The target is a PEP-CTERM sorting domain-containing protein from Roseateles.

Target sequence: MGKFLIRLAASAALAAAALHAQAAVVTGTLNGWQDSSYNTQIGDGSNFIKIEWSWATNHFGYFYSVDFGGDFQVAVATGVTNINQITDASIFNFGAYATPALGDGDVHNGVGSFVVWKSSDQRYGVLRIDHIHDYKLDGTWWYQGDGSGNFNTQGNQVPEPGSLALGLLALGLLPLGTRRARNAAR

Starting minibinder sequence: MKLSKRKKIILALGAAYYAGMGVSLEEFIEILEKDHEEVTDPEIKEELQNMIEYAREKLEEAQ

This is the structural model for those sequences.
């Protein structure tokens, strides 16, 4: 009985972790982001990508990797109008800096553009430019820490099973089973 | 003056982008001066002033 429950709980925990990892696209927003802001980070609470941008005029700006090609690189996701179109973020033309300035060079014409950062250890973050006003940028970001460049999650909705599995483990099912097994060896 | 290396690079990239569209460096500085007039945030206004001063120095060096 104890060995079966331990194996079942371990299998459920591994399945929950695998499902959680497959669905771990984290999203958030930026409001009023400006170029001298303080090592802006997007991430999942455990790991992050540093993102940066700067402007030259109210209409012209550039996105950067930290230290101009250090641990992170940046690209405009040309042709993308929806996050779910990014099925392989690795295909973009990454470099030290990028600009979504289109046509007449006005960065406001780049509103709706997607900017992608890649870390040296192959983690990806994406920013959609939602608004630029008074040299400040509002945007929506997405992040994946698992090395996937696929931000299309519409076909794969998974529950949040990691918190439930951790809760069951924290309630002592695992330590109780482990202690009985060790103590029975007496 | 007190422009960071990063901001100097951005300014040069902006000037080059505008030059590719037929905007002279002097015309580009006029864009910065208009931006400076319109902006109300004092930190941004000071940064624009520093950028204008730097760009004018480079214009004078080119003449």
């Amino acid at each position: 009985m104890g060995k079966f429950l331990i194996r079942l709980a371990a299998s459920a925990a591994l399945a929950a972790a695998a499902l959680h990892a497959q669905a771990a696209v984290v999203t958030g927003t930026l409001n009023g982001w400006q170029d001298s802001s303080y090592n802006t980070q997007i991430g999942d609470g455990s790991n992050f990508i540093k993102i940066e941008w700067s402007w030259a005029t109210n209409h012209f700006g550039y996105f950067y990797s930290v230290d101009f090609g250090g641990d992170f690189q940046v690209a405009v996701a040309t042709g993308v109008t929806n996050i779910n179109q990014i099925t392989d973020a690795s295909i973009f033309n990454f470099g030290a800096y990028a600009t979504p300035a289109l046509g007449d060079g006005d960065v406001h014409n780049g509103v709706g553009s997607f900017v992608v950062w890649k870390s040296s250890d192959q983690r990806y973050g994406v920013l959609r430019i939602d608004h630029i006003h008074d040299y400040k940028l509002d945007g929506t970001w997405w992040y994946q820490g698992d090395g996937s460049g696929n931000f299309n999650t519409q076909g794969n909705q998974v529950p949040e099973p990691g918190s439930l599995a951790l809760g069951l483990l924290a309630l002592g099912l695992l330590p109780l089973g482990t202690r009985r097994a060790r103590n029975a060896a007496r | 003056m007190k422009l960071s290396k990063r901001k100097k690079i951005i300014l040069a990239l902006g000037a080059a982008y505008y030059a590719g569209m037929g905007v002279s460096l002097e015309e580009f500085i006029e864009i910065l001066e208009k931006d400076h007039e319109e902006v109300t945030d004092p930190e941004i206004k000071e940064e624009l002033q520093n950028m204008i001063e730097y760009a004018r120095e480079k214009l004078e060096e080119a003449q």

All structures and outcomes described here are computed predictions, not laboratory measurements.

## Candidate 1: L13Y

Binder L13, in helix 1, rests against target Y62 and Y97. L13Y is predicted to be favorable for binding and becomes the parent. The tyrosine contacts target F60 and Y62, and binder E43 gains a hydrogen bond to target S36. In this background, the ring may help by reaching F60.

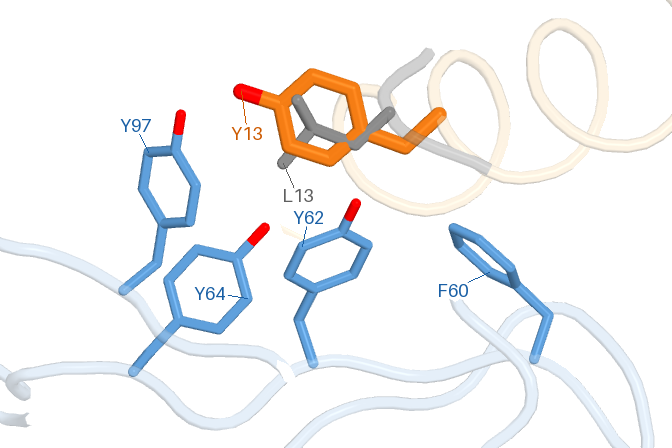
L13Y near target F60, Y62, Y64 and Y97, with the old side chain gray, the new one orange and target residues blue. Each close-up shows one of several predicted models, with close polar atoms joined by dashes; the text follows the consensus of the predictions, so the two can differ.

## Candidate 2: R6K+G14D

In helix 1, binder R6 touches target Y38 and forms a salt bridge with E52, while binder G14 grazes target A56 and F60. The variant's predicted affinity decreases sharply, and no reliable binding mode emerges. Aspartate may bury a charge against a nonpolar surface, although the two mutations are not separated.

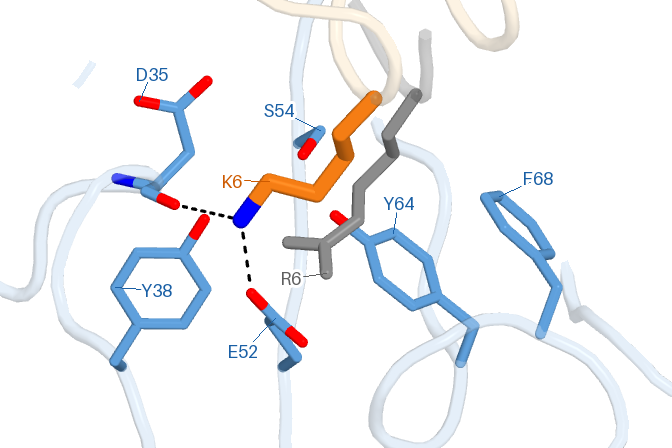
R6K near target Y38, E52, Y64 and F68.

## Candidate 3: R6Q+Y13W+I31V+E43M

Binder R6 pairs with target E52, Y13 meets target F60 and Y62, I31 in helix 2 touches target T57, and E43 in helix 3 hydrogen-bonds to target S36. Relative to the parent, these mutations weaken the predicted interaction. Q6 lies against target Y64 and F68, W13 against Y62 and Y97, and V31 still against T57, while M43 only brushes Q34 and S36. The lost salt bridge and hydrogen bond are plausible costs, but no single mutation can be blamed.

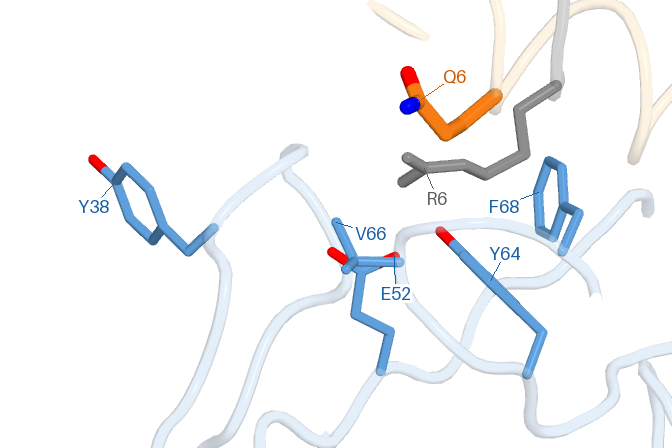
R6Q near target Y38, E52, Y64 and F68.

## Candidate 4: F28L+D35M

In helix 2, binder F28 touches target T57, and binder D35 hydrogen-bonds to target Y135 and the N58 backbone. This form is predicted to grip the target far less tightly and cannot be placed with confidence. Methionine cannot reproduce the carboxylate's hydrogen bonds, a likely cost to which F28L may add.

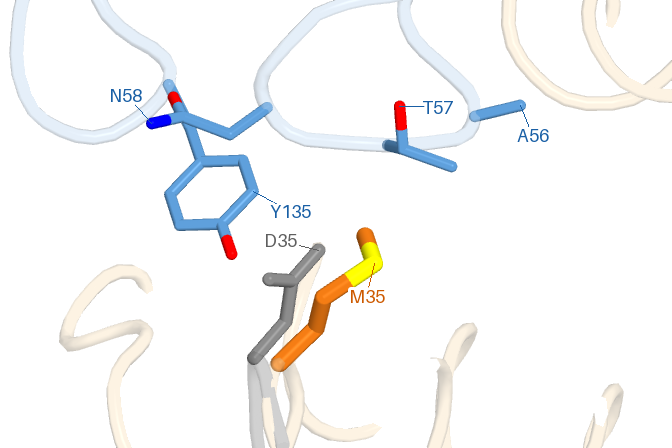
Binder D35M near target T57, N58 and Y135, with the variant laid onto the parent's pose.

## Candidate 5: R6K+Y17V

Binder R6 contacts target Y38 and E52. Binder Y17, in helix 1, lies against target F60 and D104 and hydrogen-bonds to the D104 backbone. The pair is predicted to be unfavorable. K6 keeps the salt bridge and touches target F68, V17 retains only F60, and binder E43 loses its bond to target S36. Valine may be too short to reach the loop around D104, though R6K could also contribute.

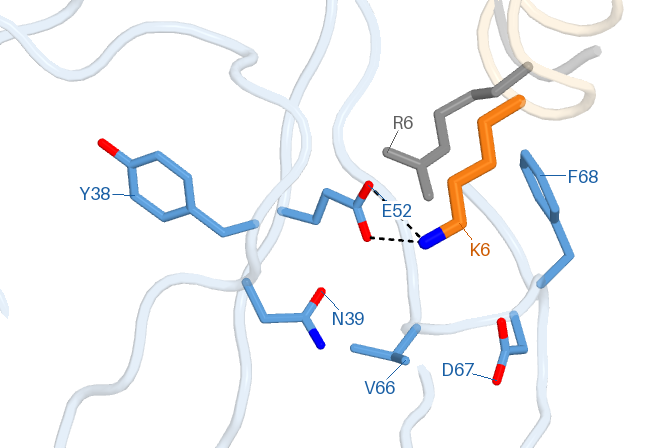
R6K near target Y38, E52 and F68.

## Candidate 6: F28M

This mutation replaces the binder ring that rests on target T57. Predicted affinity decreases, and the complex has no dependable arrangement. So small a contact explains little, but the ring may also support the binder's own helical packing.

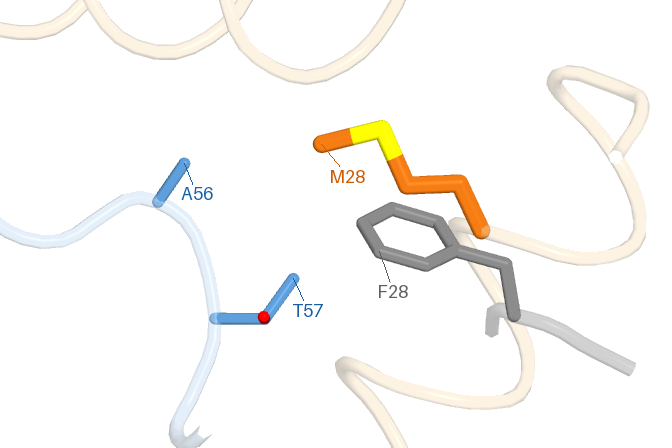
F28M near target A56 and T57.

## Candidate 7: Y17F

Y17F removes the binder hydroxyl from a side chain that touches target F60 and bonds to the D104 backbone. The modelled interaction is weaker than the parent's. F17 keeps F60 but loses D104, and the hydrogen bonds from binder K7 to target S54 and binder E43 to target S36 disappear. A ring here seems to need its hydroxyl to engage the loop.

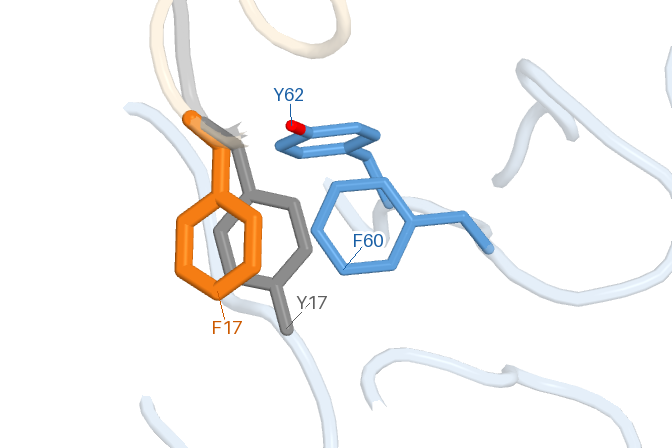
Y17F near target F60 and Y62, with the parent laid onto the new pose.

## Candidate 8: Y13L+G14T

Binder Y13 contacts target F60 and Y62, and G14 sits just within reach of target A56 and F60. This form is predicted to grip about as tightly as the parent, which is retained. L13 returns to target Y62 and Y97, while T14 fits against A56 and F60 and hydrogen-bonds to Y62. Binder R6 gains a salt bridge to target D67, K7 loses target S54, and I10 trades target W55 and Y64 for F68. The gains and losses may cancel.

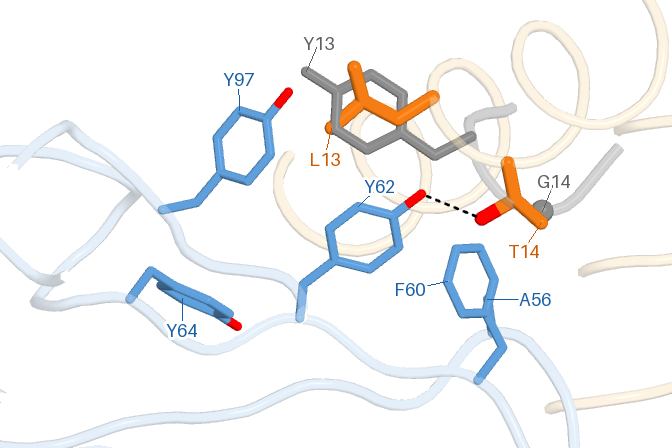
Y13L+G14T near target A56, F60, Y62 and Y97.

## Candidate 9: Y17E+M51I

Binder Y17 bridges target F60 and D104, and M51 in helix 3 lies against target W55 and A56. The combination is computed to be unfavorable, with an uncertain binding mode. Glutamate may be repelled by target D104 and D106, and branched isoleucine may fit poorly beside W55, but neither is tested alone.

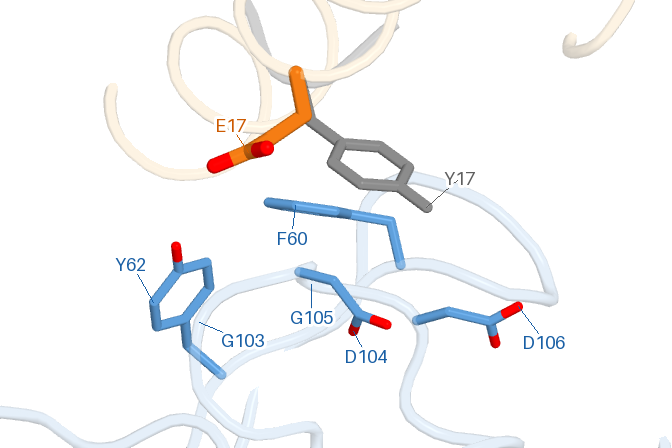
Y17E near target F60, D104 and D106, with the variant laid onto the parent's pose.

## Candidate 10: D35L+E47L

Binder D35 bonds to target N58 and Y135. Binder E47, in helix 3, touches target W55 and sits near the like charge of the target's own D35. Predicted affinity drops steeply, and the binder finds no convincing placement. Any relief of repulsion at position 47 is probably outweighed by the loss of hydrogen bonding at binder position 35.

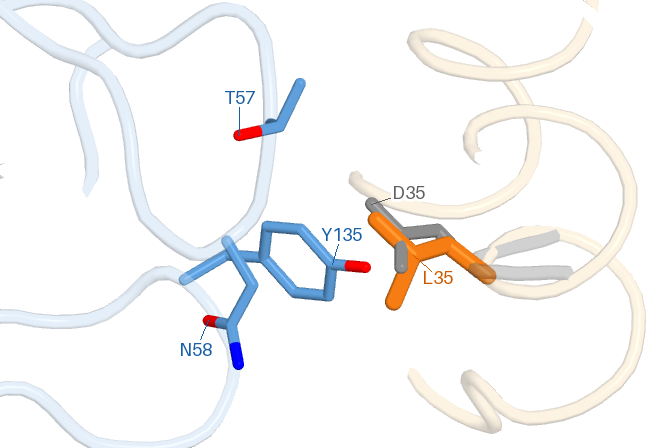
Binder D35L near target T57, N58 and Y135, with the variant laid onto the parent's pose.

## Candidate 11: M21Q+D35E

Binder M21, in helix 1, has no persistent target contact, whereas binder D35 engages target N58 and Y135. The mutations strengthen the predicted interaction, and this candidate becomes the parent. E35 preserves the hydrogen bonds and adds packing against target T57 and N58. Q21 remains disengaged, and binder I10 loses target W55. The longer acidic side chain is the likelier contributor, although it is not isolated.

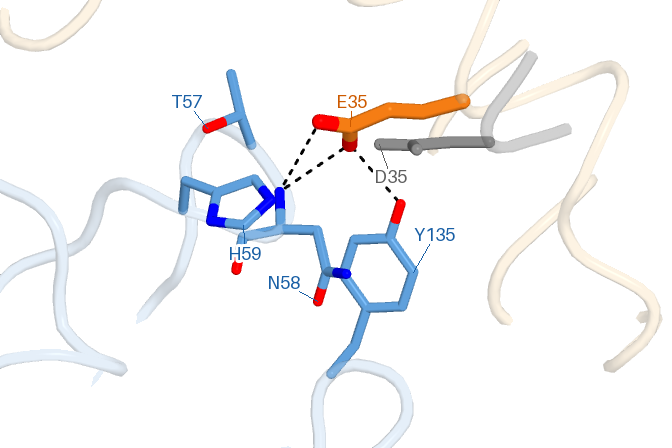
Binder D35E near target T57, N58, H59 and Y135.

## Candidate 12: K7R+Y13L+G14A+Y17L

All these mutations lie in helix 1. Binder K7 forms a salt bridge with target D35 and hydrogen-bonds to S54 and the W55 backbone. In this parent, binder Y13 touches target Y62 and Y97, G14 skims A56 and F60, and Y17 contacts F60 and bonds to the D104 and G105 backbone. The new form is predicted to grip far more tightly and becomes the parent.

R7 keeps target D35 and W55 but not S54. L13 retains its neighbors and adds a backbone hydrogen bond with target Y62, A14 makes only light contact, and L17 nestles among target F60, A101 and V107. Binder F28 loses target T57, and M51 loses A56. The leucines may let the helix seat more closely, with nonpolar packing replacing the bonds to the loop, but the credit belongs to the set.

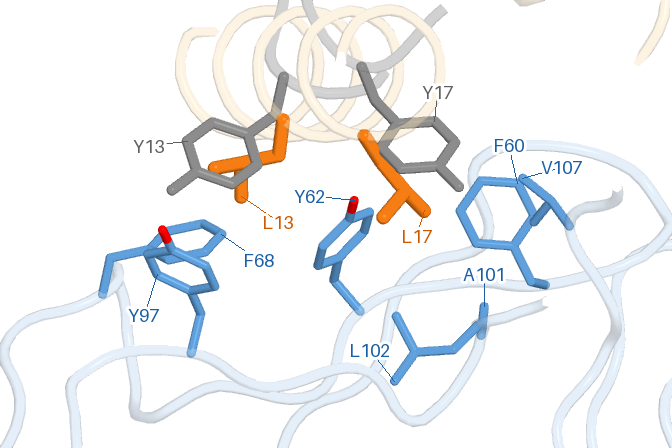
Y17L and Y13L near target F60, Y62, Y97, A101 and V107.

## Candidate 13: L13F+V39L

Binder L13 sits against target Y62 and Y97, and V39, in the loop after helix 2, touches target Y135. The pair is predicted to be strongly unfavorable and yields no trustworthy pose. Either larger side chain could crowd the interface.

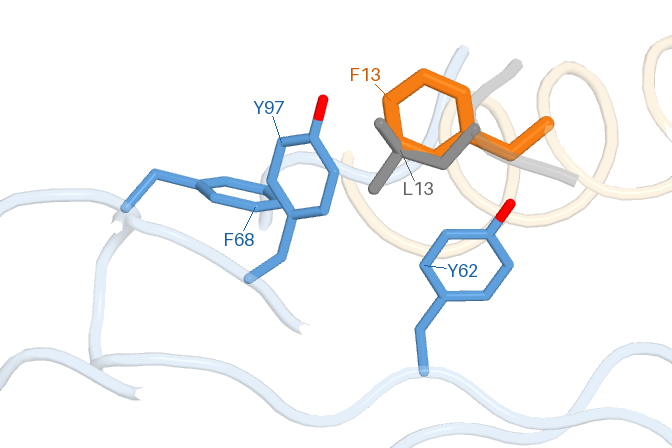
L13F near target Y62, F68 and Y97.

## Candidate 14: L13F

Here only binder L13, beside target Y62 and Y97, changes. Predicted affinity decreases greatly, so L13F alone could account for the previous result. F13 keeps the leucine's contacts and adds target F68, while binder L17 gains target L102. These contacts do not explain the loss. Since tyrosine helps in the starting design, tolerance for a ring may depend on the surrounding mutations.

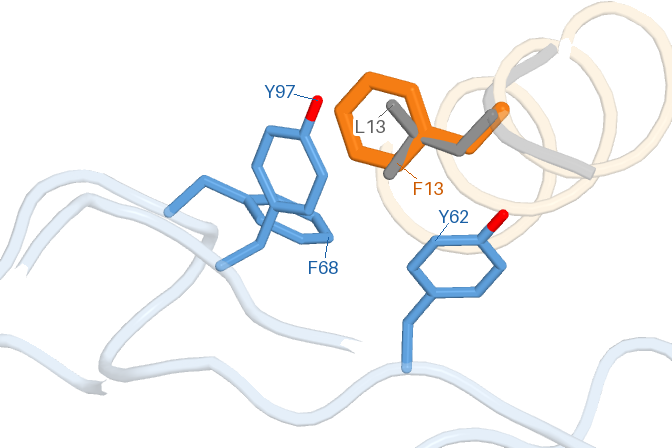
L13F alone, near target Y62, F68 and Y97.

## Candidate 15: I44Y

Binder I44, in helix 3, contacts target W55 and Y135. I44Y makes the modelled interaction weaker than the parent's. The tyrosine has the same partners, and binder Q21 gains target G103, so the contacts offer no clear cause. The ring may simply be too bulky for this space.

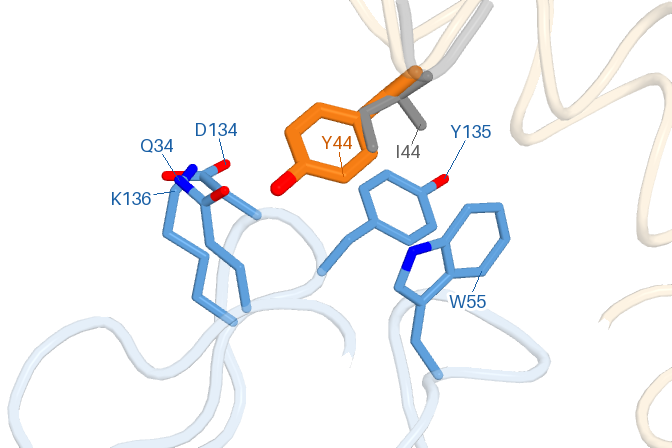
I44Y near target W55 and Y135.

## Candidate 16: E35M

Binder E35 lies along target T57, N58 and Y135 and hydrogen-bonds to the latter two. The E35M form is expected to grip far less tightly, and its position on the target is unresolved. Methionine has a similar length but no carboxylate, which suggests that polar bonding is what matters here.

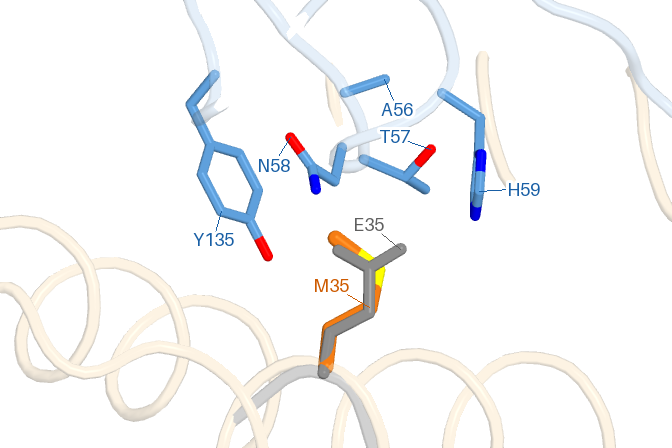
E35M near target T57, N58 and Y135, with the variant laid onto the parent's pose.

## Final design and target preferences

Candidate 12 is the best overall, with a confidently modelled interface and far better predicted binding than the start. It carries K7R+G14A+Y17L+M21Q+D35E, with position 13 restored to leucine.

Final sequence: MKLSKRRKIILALAAALYAGQGVSLEEFIEILEKEHEEVTDPEIKEELQNMIEYAREKLEEAQ

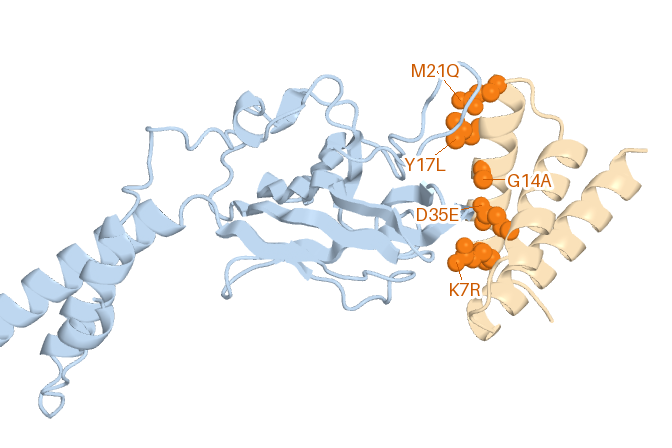
The final complex, with the target pale blue, the binder pale orange and side chains that differ from the start as orange spheres.

The predictions favor a largely aliphatic face on helix 1, where binder I9, I10, L13 and L17 cover target F60, Y62, F68 and Y97. L17 and Y18 extend this face to target V107, and a small, uncharged residue suits position 14. Binder R7 supplies a positive charge for target D35, while R6 ends up against target Y38 and Y64.

The clearest preference is for an acid at binder position 35 to hydrogen-bond with target Y135 and the N58 backbone, with glutamate in the best design. Nearby, binder V39 and I44 contact target Y135, and I44, E47, L48 and M51 surround target W55.

The predictions disfavor a nonpolar residue at binder position 35, methionine at 28, phenylalanine at 17 and, in the final background, phenylalanine at 13 or tyrosine at 44. Acids at 14 and 17 also look unpromising, although they appear only alongside other mutations.